The target is the molybdopterin synthase sulfur carrier subunit from Actinomycetota.

Target sequence: MSEVRVRLFAAARETAGRAHDTVDPAQAATVEEACAVLRARYGPGFAAVLDASRVWVNGDEPEAGGATPLGPGDELAVLPPVSGGAGPSR

Starting minibinder: QDIYRLRLDGYTLEVDQSRALTTVILSKGDQVVEFVLGRKGPISAYLSNLSRRRAERVMRAYREIREAHGGRPSEAQLRRHRRRLIRAFEAQ

The predicted pose of the binder on its target:
Amino acid sequence: MSEVRVRLFAAARETAGRAHDTVDPAQAATVEEACAVLRARYGPGFAAVLDASRVWVNGDEPEAGGATPLGPGDELAVLPPVSGGAGPSR
Amino acid sequence: QDIYRLRLDGYTLEVDQSRALTTVILSKGDQVVEFVLGRKGPISAYLSNLSRRRAERVMRAYREIREAHGGRPSEAQLRRHRRRLIRAFEAQ
Repeated sequence: MSEVRVRLFAAARETAGRAHDTVDPAQAATVEEACAVLRARYGPGFAAVLDASRVWVNGDEPEAGGATPLGPGDELAVLPPVSGGAGPSR
Repeated sequence: QDIYRLRLDGYTLEVDQSRALTTVILSKGDQVVEFVLGRKGPISAYLSNLSRRRAERVMRAYREIREAHGGRPSEAQLRRHRRRLIRAFEAQ
């Protein structure tokens, strides 16, 4: 596996237009660098969602936050906030 | 790669447990609970148009099923536990 896998949920999925993506760890060696790549890829609507989202690495919160290193085979998840039961804004 | 799409007594259960994250969607009509389980520890996030309480009950029921089956339940195991999921979804 040579890439960082990306999972996009809810509003992140909707603003990006896809649920799955990849990032080249040579271009994005940390969580914050991967987020910068994704912002550039998908534009300001996505960027606003990402800024409000939790970001996980390999199924857990990143130990060093945005400075957390990423490498081949890692999985980055963008988890937008949920209002706690009202569901998506309606 | 363990991705399931199951019909369970009028509900649809979609599970992707192919990676470190497990994503789960349980739905009936327009009512949807979507949640994400990390590798270990408590349920970390969910996306739902149900009450938080109902969504958390469904997530907890699913987590218990997952733990009972080594973290990666099979399709048959999920079908056997369908009533637990549906009861959690429907409970008031």

Every structure and every effect on binding described here comes from computation, with nothing measured by experiment.

Problem: Is the Gly38Pro, Arg63Ala variant predicted to bind the target more tightly than the starting design?

Solution: No, less tightly. Gly38, in the binder's fourth strand, grazes target Trp56 and Gly59, while Arg63, in its first helix, has no lasting contact. The variant cannot be placed reliably on the target, so the cause is uncertain, though proline may distort the strand. The starting design remains the incumbent, the best so far.

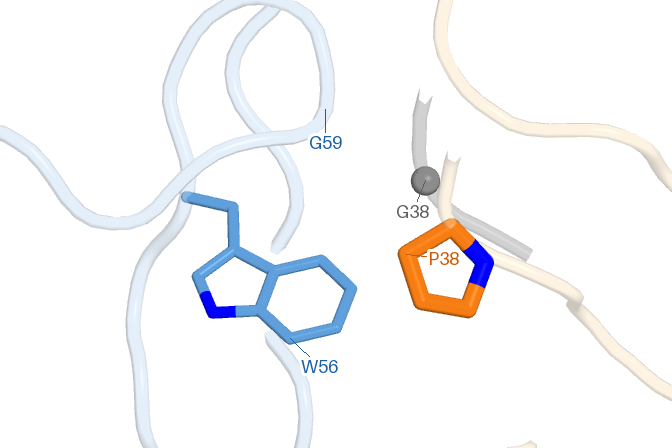
Gly38Pro with target Trp56 and Gly59; close-ups show the old side chain in gray, the new in orange and target residues in blue. Here and below, any dashes link polar atoms that lie close in one sampled model; the text follows the consensus of the predictions, so the two can differ.

Problem: Say whether Thr23Asp with Ser44Leu raises predicted binding.

Solution: It doesn't; binding is about flat. Either residue at position 23, in the binder's third strand, rests against target Phe9. In the fifth strand, Ser44 only brushes target Arg54 and Trp56, whereas Leu44 makes a backbone hydrogen bond to the first and packs against the second. The binder shifts and its Val36 leaves target Leu79, perhaps cancelling the gain. Neither substitution is kept.

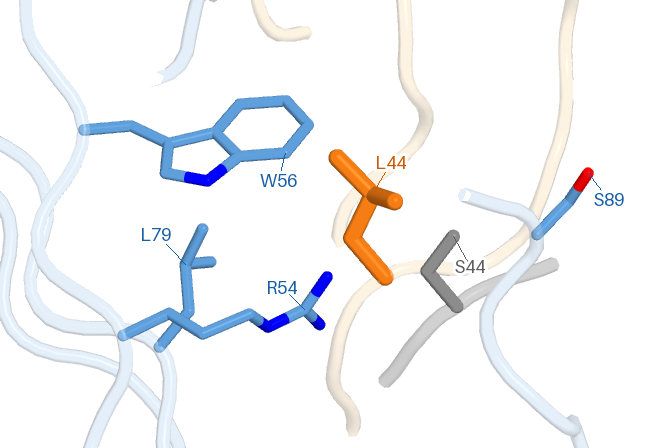
Ser44Leu with target Arg54, Trp56 and Leu79.

Problem: Describe the predicted binding consequence of Gly38His with Tyr46Thr.

Solution: Decline. Binder Gly38 lies lightly against target Trp56 and Gly59, and fifth-strand Tyr46 against target Val82. The variant has no dependable placement and is dropped. Both replacements of Gly38 accompany this result, suggesting little room there, but neither is tested alone.

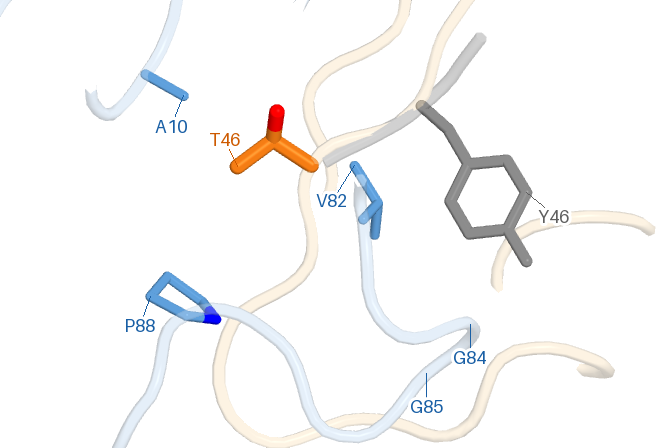
Tyr46Thr with target Ala10 and Val82.

Problem: State how Arg19Asp and Asn49Trp alter the modelled interaction between binder and target.

Solution: The interaction is diminished, and the incumbent stands. Both positions are in binder loops: Arg19 lies against target Glu75 and the like-charged Arg5, and Asn49 skims target Gly85. Aspartate might ease the repulsion, but the variant yields no trustworthy arrangement, so contacts cannot explain the result.

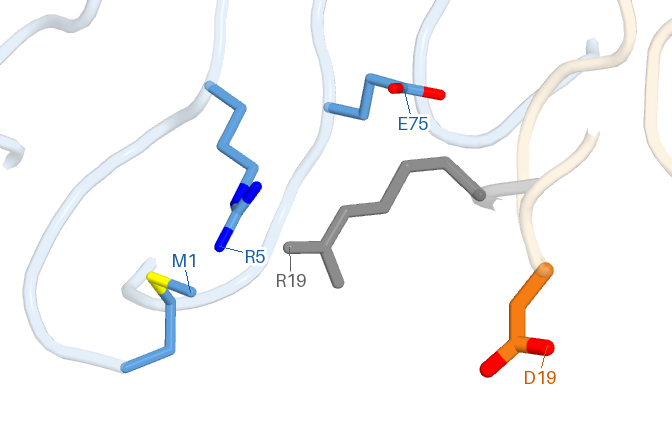
Arg19Asp with target Met1, Arg5 and Glu75.

Problem: Is the Arg19Asp, Ser44Trp, Arg52Asn variant expected to bind more tightly than the incumbent?

Solution: No, about as tightly, so it is set aside. Binder Asp19 gives up the arginine's contacts, Trp44 packs against target Trp56 where serine only grazed it, and helical position 52 stays marginal near target Gly85. Gains and losses may balance. Since Asp19 is tolerated here, Asn49Trp becomes the likelier cause of the previous step's decline.

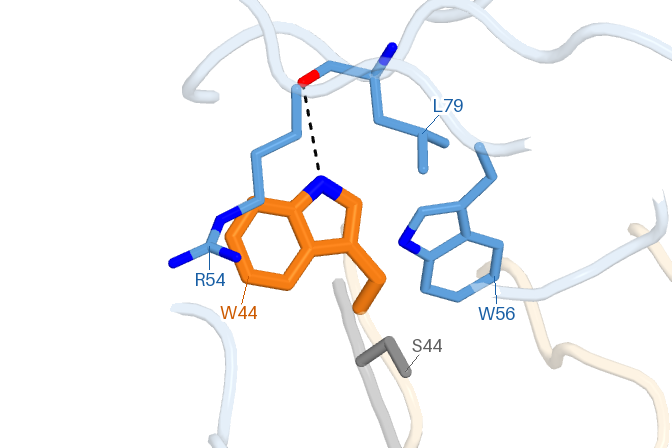
Ser44Trp with target Arg54, Trp56 and Leu79.

Problem: Say whether Ala20His with Tyr46Arg raises computed binding.

Solution: It does, by a large margin, and this variant becomes the incumbent. In a binder loop, Ala20 simply rests on target Asn58; histidine also hydrogen-bonds to that residue's backbone and reaches target Glu75. Binder Arg46 replaces a glancing contact with packing against target Ala10 and Val82 and a salt bridge to Glu14, despite nearby Arg13.

As the binder shifts, its Asp16 gains hydrogen bonds to target Arg7 and His20, and its Ser18 to target Glu75. This wider polar network plausibly contributes, though the credit cannot be divided between the substitutions.

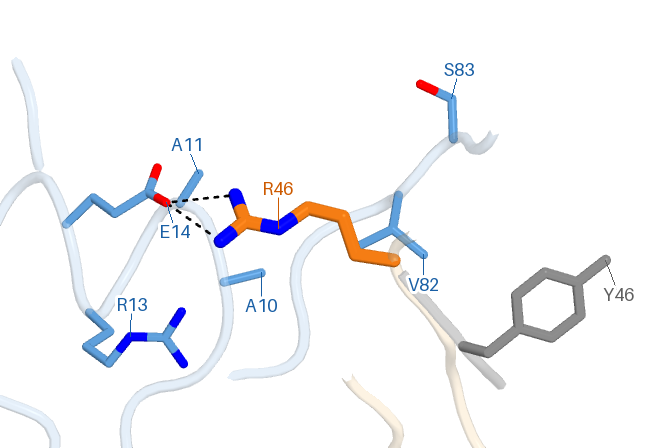
Tyr46Arg with target Ala10, Arg13, Glu14 and Val82.

Problem: Give a verdict on the predicted effect on binding of Val32Tyr, Ala45Pro and Leu47Gln.

Solution: Decline. It is large, and nothing is kept. In the binder's fourth strand, Tyr32 brushes target Gly85 to Gly87, where valine made no lasting contact. In the fifth, Pro45 stays peripheral like alanine, while Gln47 trades faint contacts for packing on target Ala10 and a hydrogen bond to Arg13. The binder moves, losing contacts that include its Val36 with target Leu79. Proline, which lacks a backbone amide hydrogen, may disrupt the strand.

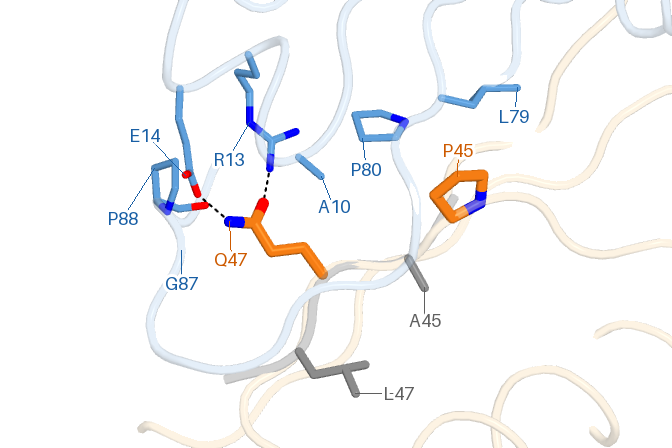
Leu47Gln and Ala45Pro with target Ala10, Arg13 and Pro80.

Problem: State how Thr23Asp and Val32Tyr alter the predicted interaction.

Solution: The interaction is enhanced, and both are carried forward. Binder Asp23 loses threonine's hydrogen bond to target Arg7, but stays against Phe9 and forms a salt bridge with Arg13. Binder Tyr32 just reaches target Pro88. The charge pair looks helpful, yet Asp23 brought neither that bridge nor a net gain in the second step, so its value may depend on its surroundings.

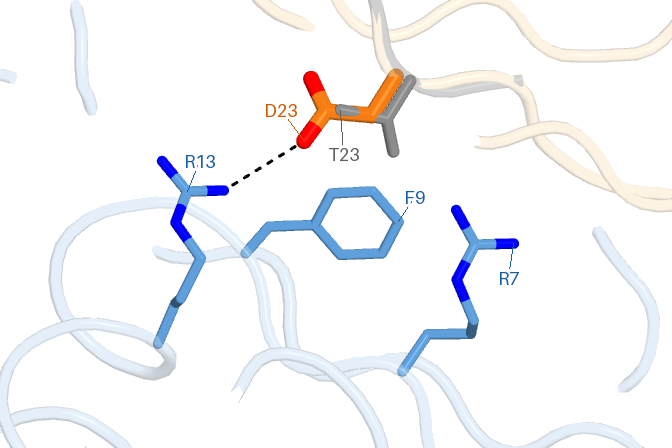
Thr23Asp with target Arg7, Phe9 and Arg13.

Problem: Does the Gln1Trp, Arg39Lys variant bind more tightly than the incumbent in the prediction?

Solution: No, less tightly, and it is discarded. At the binder's amino terminus, tryptophan adds target Arg5 and Arg7 to glutamine's contact with target His20. However, binder loop residue Arg39 bonds to the backbone of target Asn58 and pairs with Asp60, and lysine does neither. Losing arginine's forked hydrogen-bonding group may outweigh the added packing.

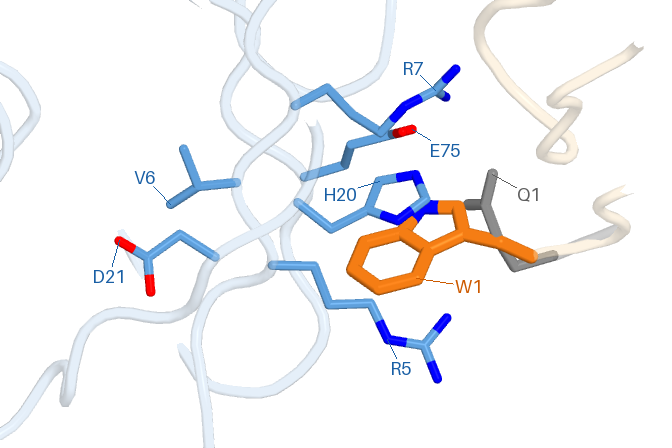
Gln1Trp with target Arg5, Arg7 and His20.

Problem: Say whether combining Ala45Ile, Arg46Leu and Leu47Gln raises predicted binding.

Solution: It does, and all three join the incumbent. Along the binder's fifth strand, Ile45 packs against target Val82, which alanine hardly reached. Leu46 surrenders the salt bridge to target Glu14 but removes a positive charge near Arg13, meets Phe9 and pairs backbone to backbone with Ser83. Gln47 contacts target Ala10 and hydrogen-bonds to Glu14, where leucine only skimmed Ala86. The strand seems to match its nonpolar and polar partners better. Gln47 and Tyr32 are now both accepted, which strengthens suspicion of Pro45 in the seventh step.

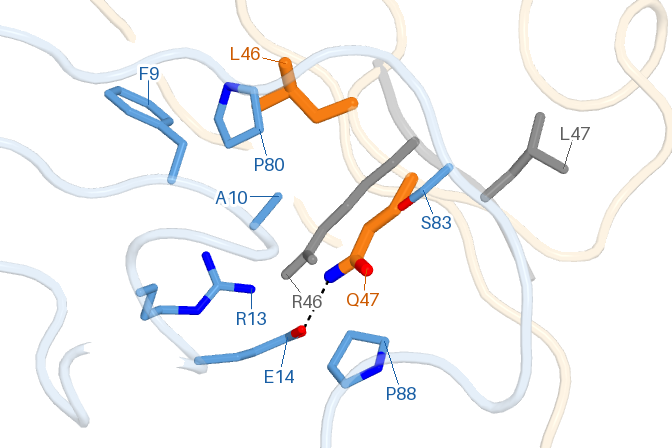
Arg46Leu and Leu47Gln with target Phe9, Ala10, Glu14 and Ser83.

Problem: Describe the computed binding consequence of His20Asn, Tyr32Val and Ile45Gln.

Solution: Decline. The drop is steep, and the incumbent holds. Binder Tyr32 by now lies along target Ala86, Gly87 and Pro88 and hydrogen-bonds to the Gly87 backbone; valine loses all of this. Binder Asn20 bonds to target Glu75 instead of the Asn58 backbone, and Gln45 still meets target Val82. Binder Asp16 and Ser18 also lose hydrogen bonds, so several losses may add up.

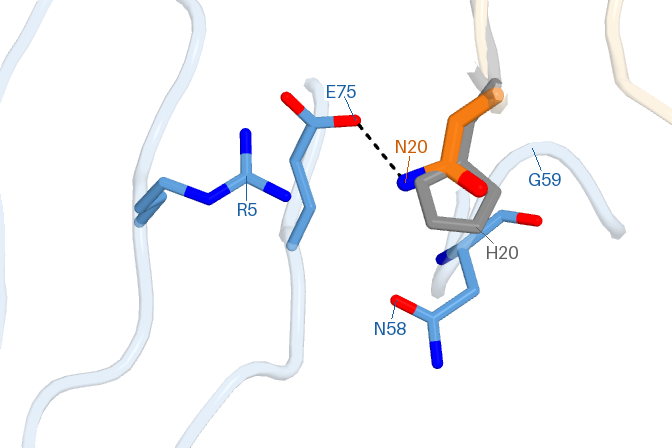
His20Asn with target Asn58 and Glu75.

Problem: State how Ser18Glu and Gln47Asn alter the modelled interaction.

Solution: It is greatly diminished, and neither is kept. Binder loop residue Ser18 hydrogen-bonds to both Arg7 and Glu75 of the target. Glutamate pairs with the arginine but puts like charge beside Glu75, and may displace binder Asp16, which loses its own bridge to target Arg7. The shorter Asn47 leaves target Ala10 and Glu14 for Gly87. New contacts with target Arg90 apparently fail to compensate.

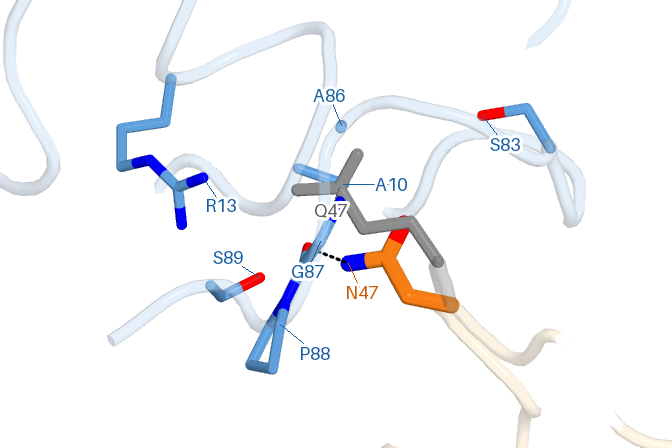
Gln47Asn with target Ala10 and Gly87.

Problem: Is the Asp23Thr, Tyr32Val variant predicted to bind more tightly than the incumbent?

Solution: No, far less tightly, so this reversal of the eighth step is rejected. Binder Thr23 keeps its contact with target Phe9 but cannot form the salt bridge to Arg13, and Val32 releases the target's tail at Ala86 to Pro88. The pair appears to matter more now, perhaps because the tyrosine has become more fully engaged.

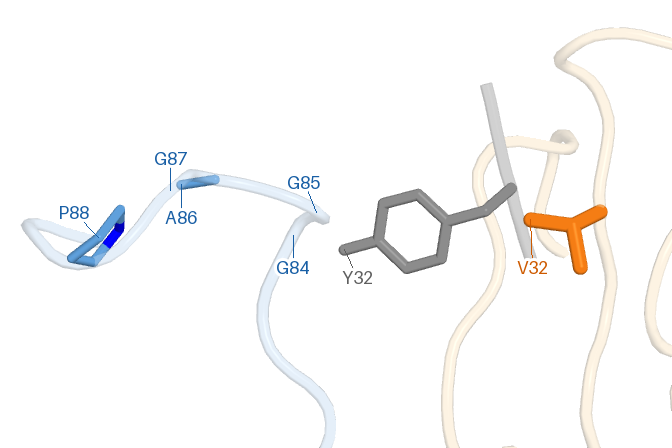
Tyr32Val with target Ala86, Gly87 and Pro88.

Problem: Say whether Asp23Thr with Ser44Gln raises expected binding.

Solution: It doesn't; it lowers it sharply, leaving the incumbent in place. The bridge to target Arg13 disappears again, and binder position 44 swaps a hydrogen bond to target Arg54 for bonds to the Leu79 and Pro80 backbone. Binder Asp16 also loses its hold on target Arg7 and His20. A decline with Tyr32 retained supports a role for Asp23, although Gln44 may share the blame.

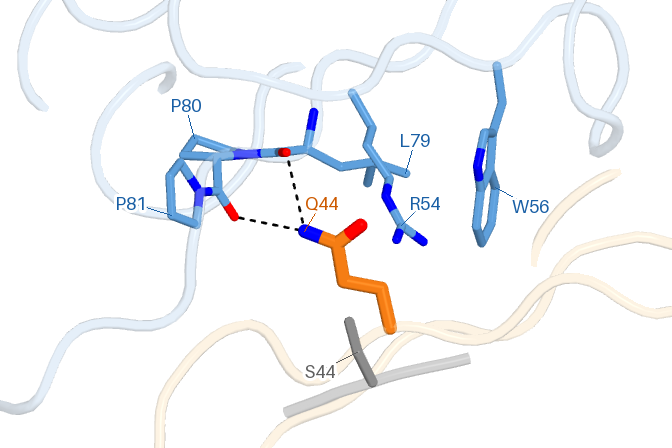
Ser44Gln with target Arg54, Leu79 and Pro80.

Problem: Sum up the predicted effect on binding of His20Ala with Ile43Val.

Solution: Decline. It is a large one, and both are dropped. Binder Ala20 still touches target Asn58 but lacks histidine's hydrogen bond and its reach to Glu75. In the fifth strand, Val43 is one carbon smaller than isoleucine and only grazes target Trp56, against which isoleucine packed. Either loss could contribute.

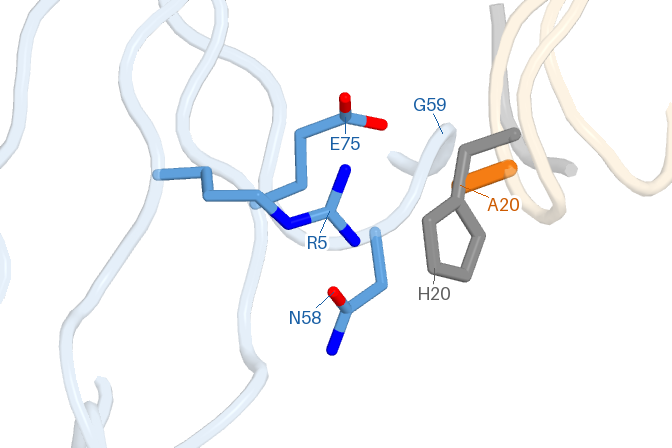
His20Ala with target Asn58, Gly59 and Glu75.

Problem: State how His20Ala and Tyr32Val alter the computed interaction.

Solution: The interaction is strongly diminished, and the incumbent stays. The binder loses both histidine's bond to target Asn58 and tyrosine's grip on the target's tail. As in each step that replaces binder His20, its Asp16 and Ser18 lose hydrogen bonds to target Arg7, suggesting that the histidine helps position its neighbours.

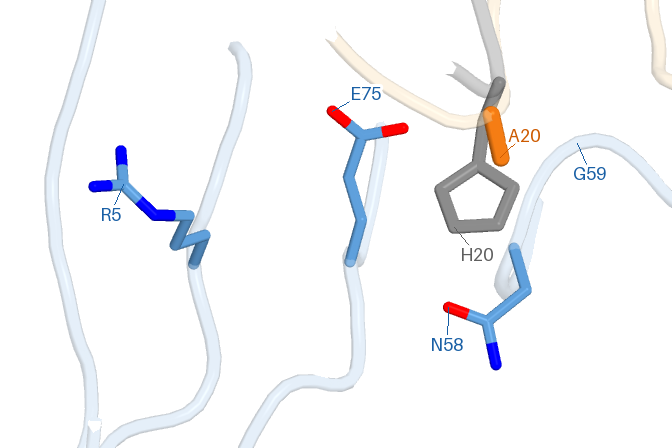
His20Ala with target Arg5, Asn58 and Glu75.

The best design overall comes from the tenth step. It carries Ala20His, Thr23Asp, Val32Tyr, Ala45Ile, Tyr46Leu and Leu47Gln, has a confidently modelled interface, and is predicted to bind far better than the start.

Final sequence: QDIYRLRLDGYTLEVDQSRHLTDVILSKGDQYVEFVLGRKGPISILQSNLSRRRAERVMRAYREIREAHGGRPSEAQLRRHRRRLIRAFEAQ

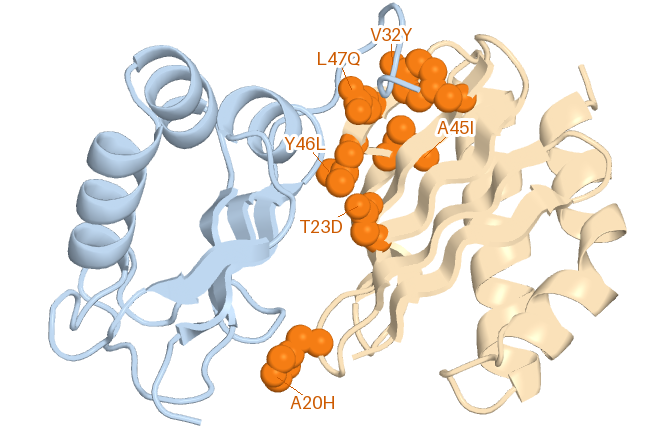
The final complex, with the target pale blue, the binder pale orange and side chains that differ from the start as orange spheres.

The predictions favor a nonpolar centre bordered by well-matched polar groups, though individual roles are inferred because no substitution is tested alone. Binder Leu21, Val36 and Leu46 gather around target Phe9, while Ile43 covers target Trp56 and Ile45 covers target Val82. The fifth strand pairs with the backbone of target Ser83, and tyrosine at binder position 32 offers a ring and a hydrogen bond to the target's tail.

Among the polar positions, they favor histidine at binder 20 for target Asn58 and Glu75, with aspartate at 16 and a small hydroxyl side chain at 18 for target Arg7. Acidic residues at binder 23 and 34 suit target Arg13, glutamine at 47 reaches target Glu14, and serine at 44 bonds to target Arg54. The predictions argue against proline in the contacting strands, replacing binder Gly38 or Arg39, glutamate at 18, and smaller side chains at 20, 32, 43 or 47.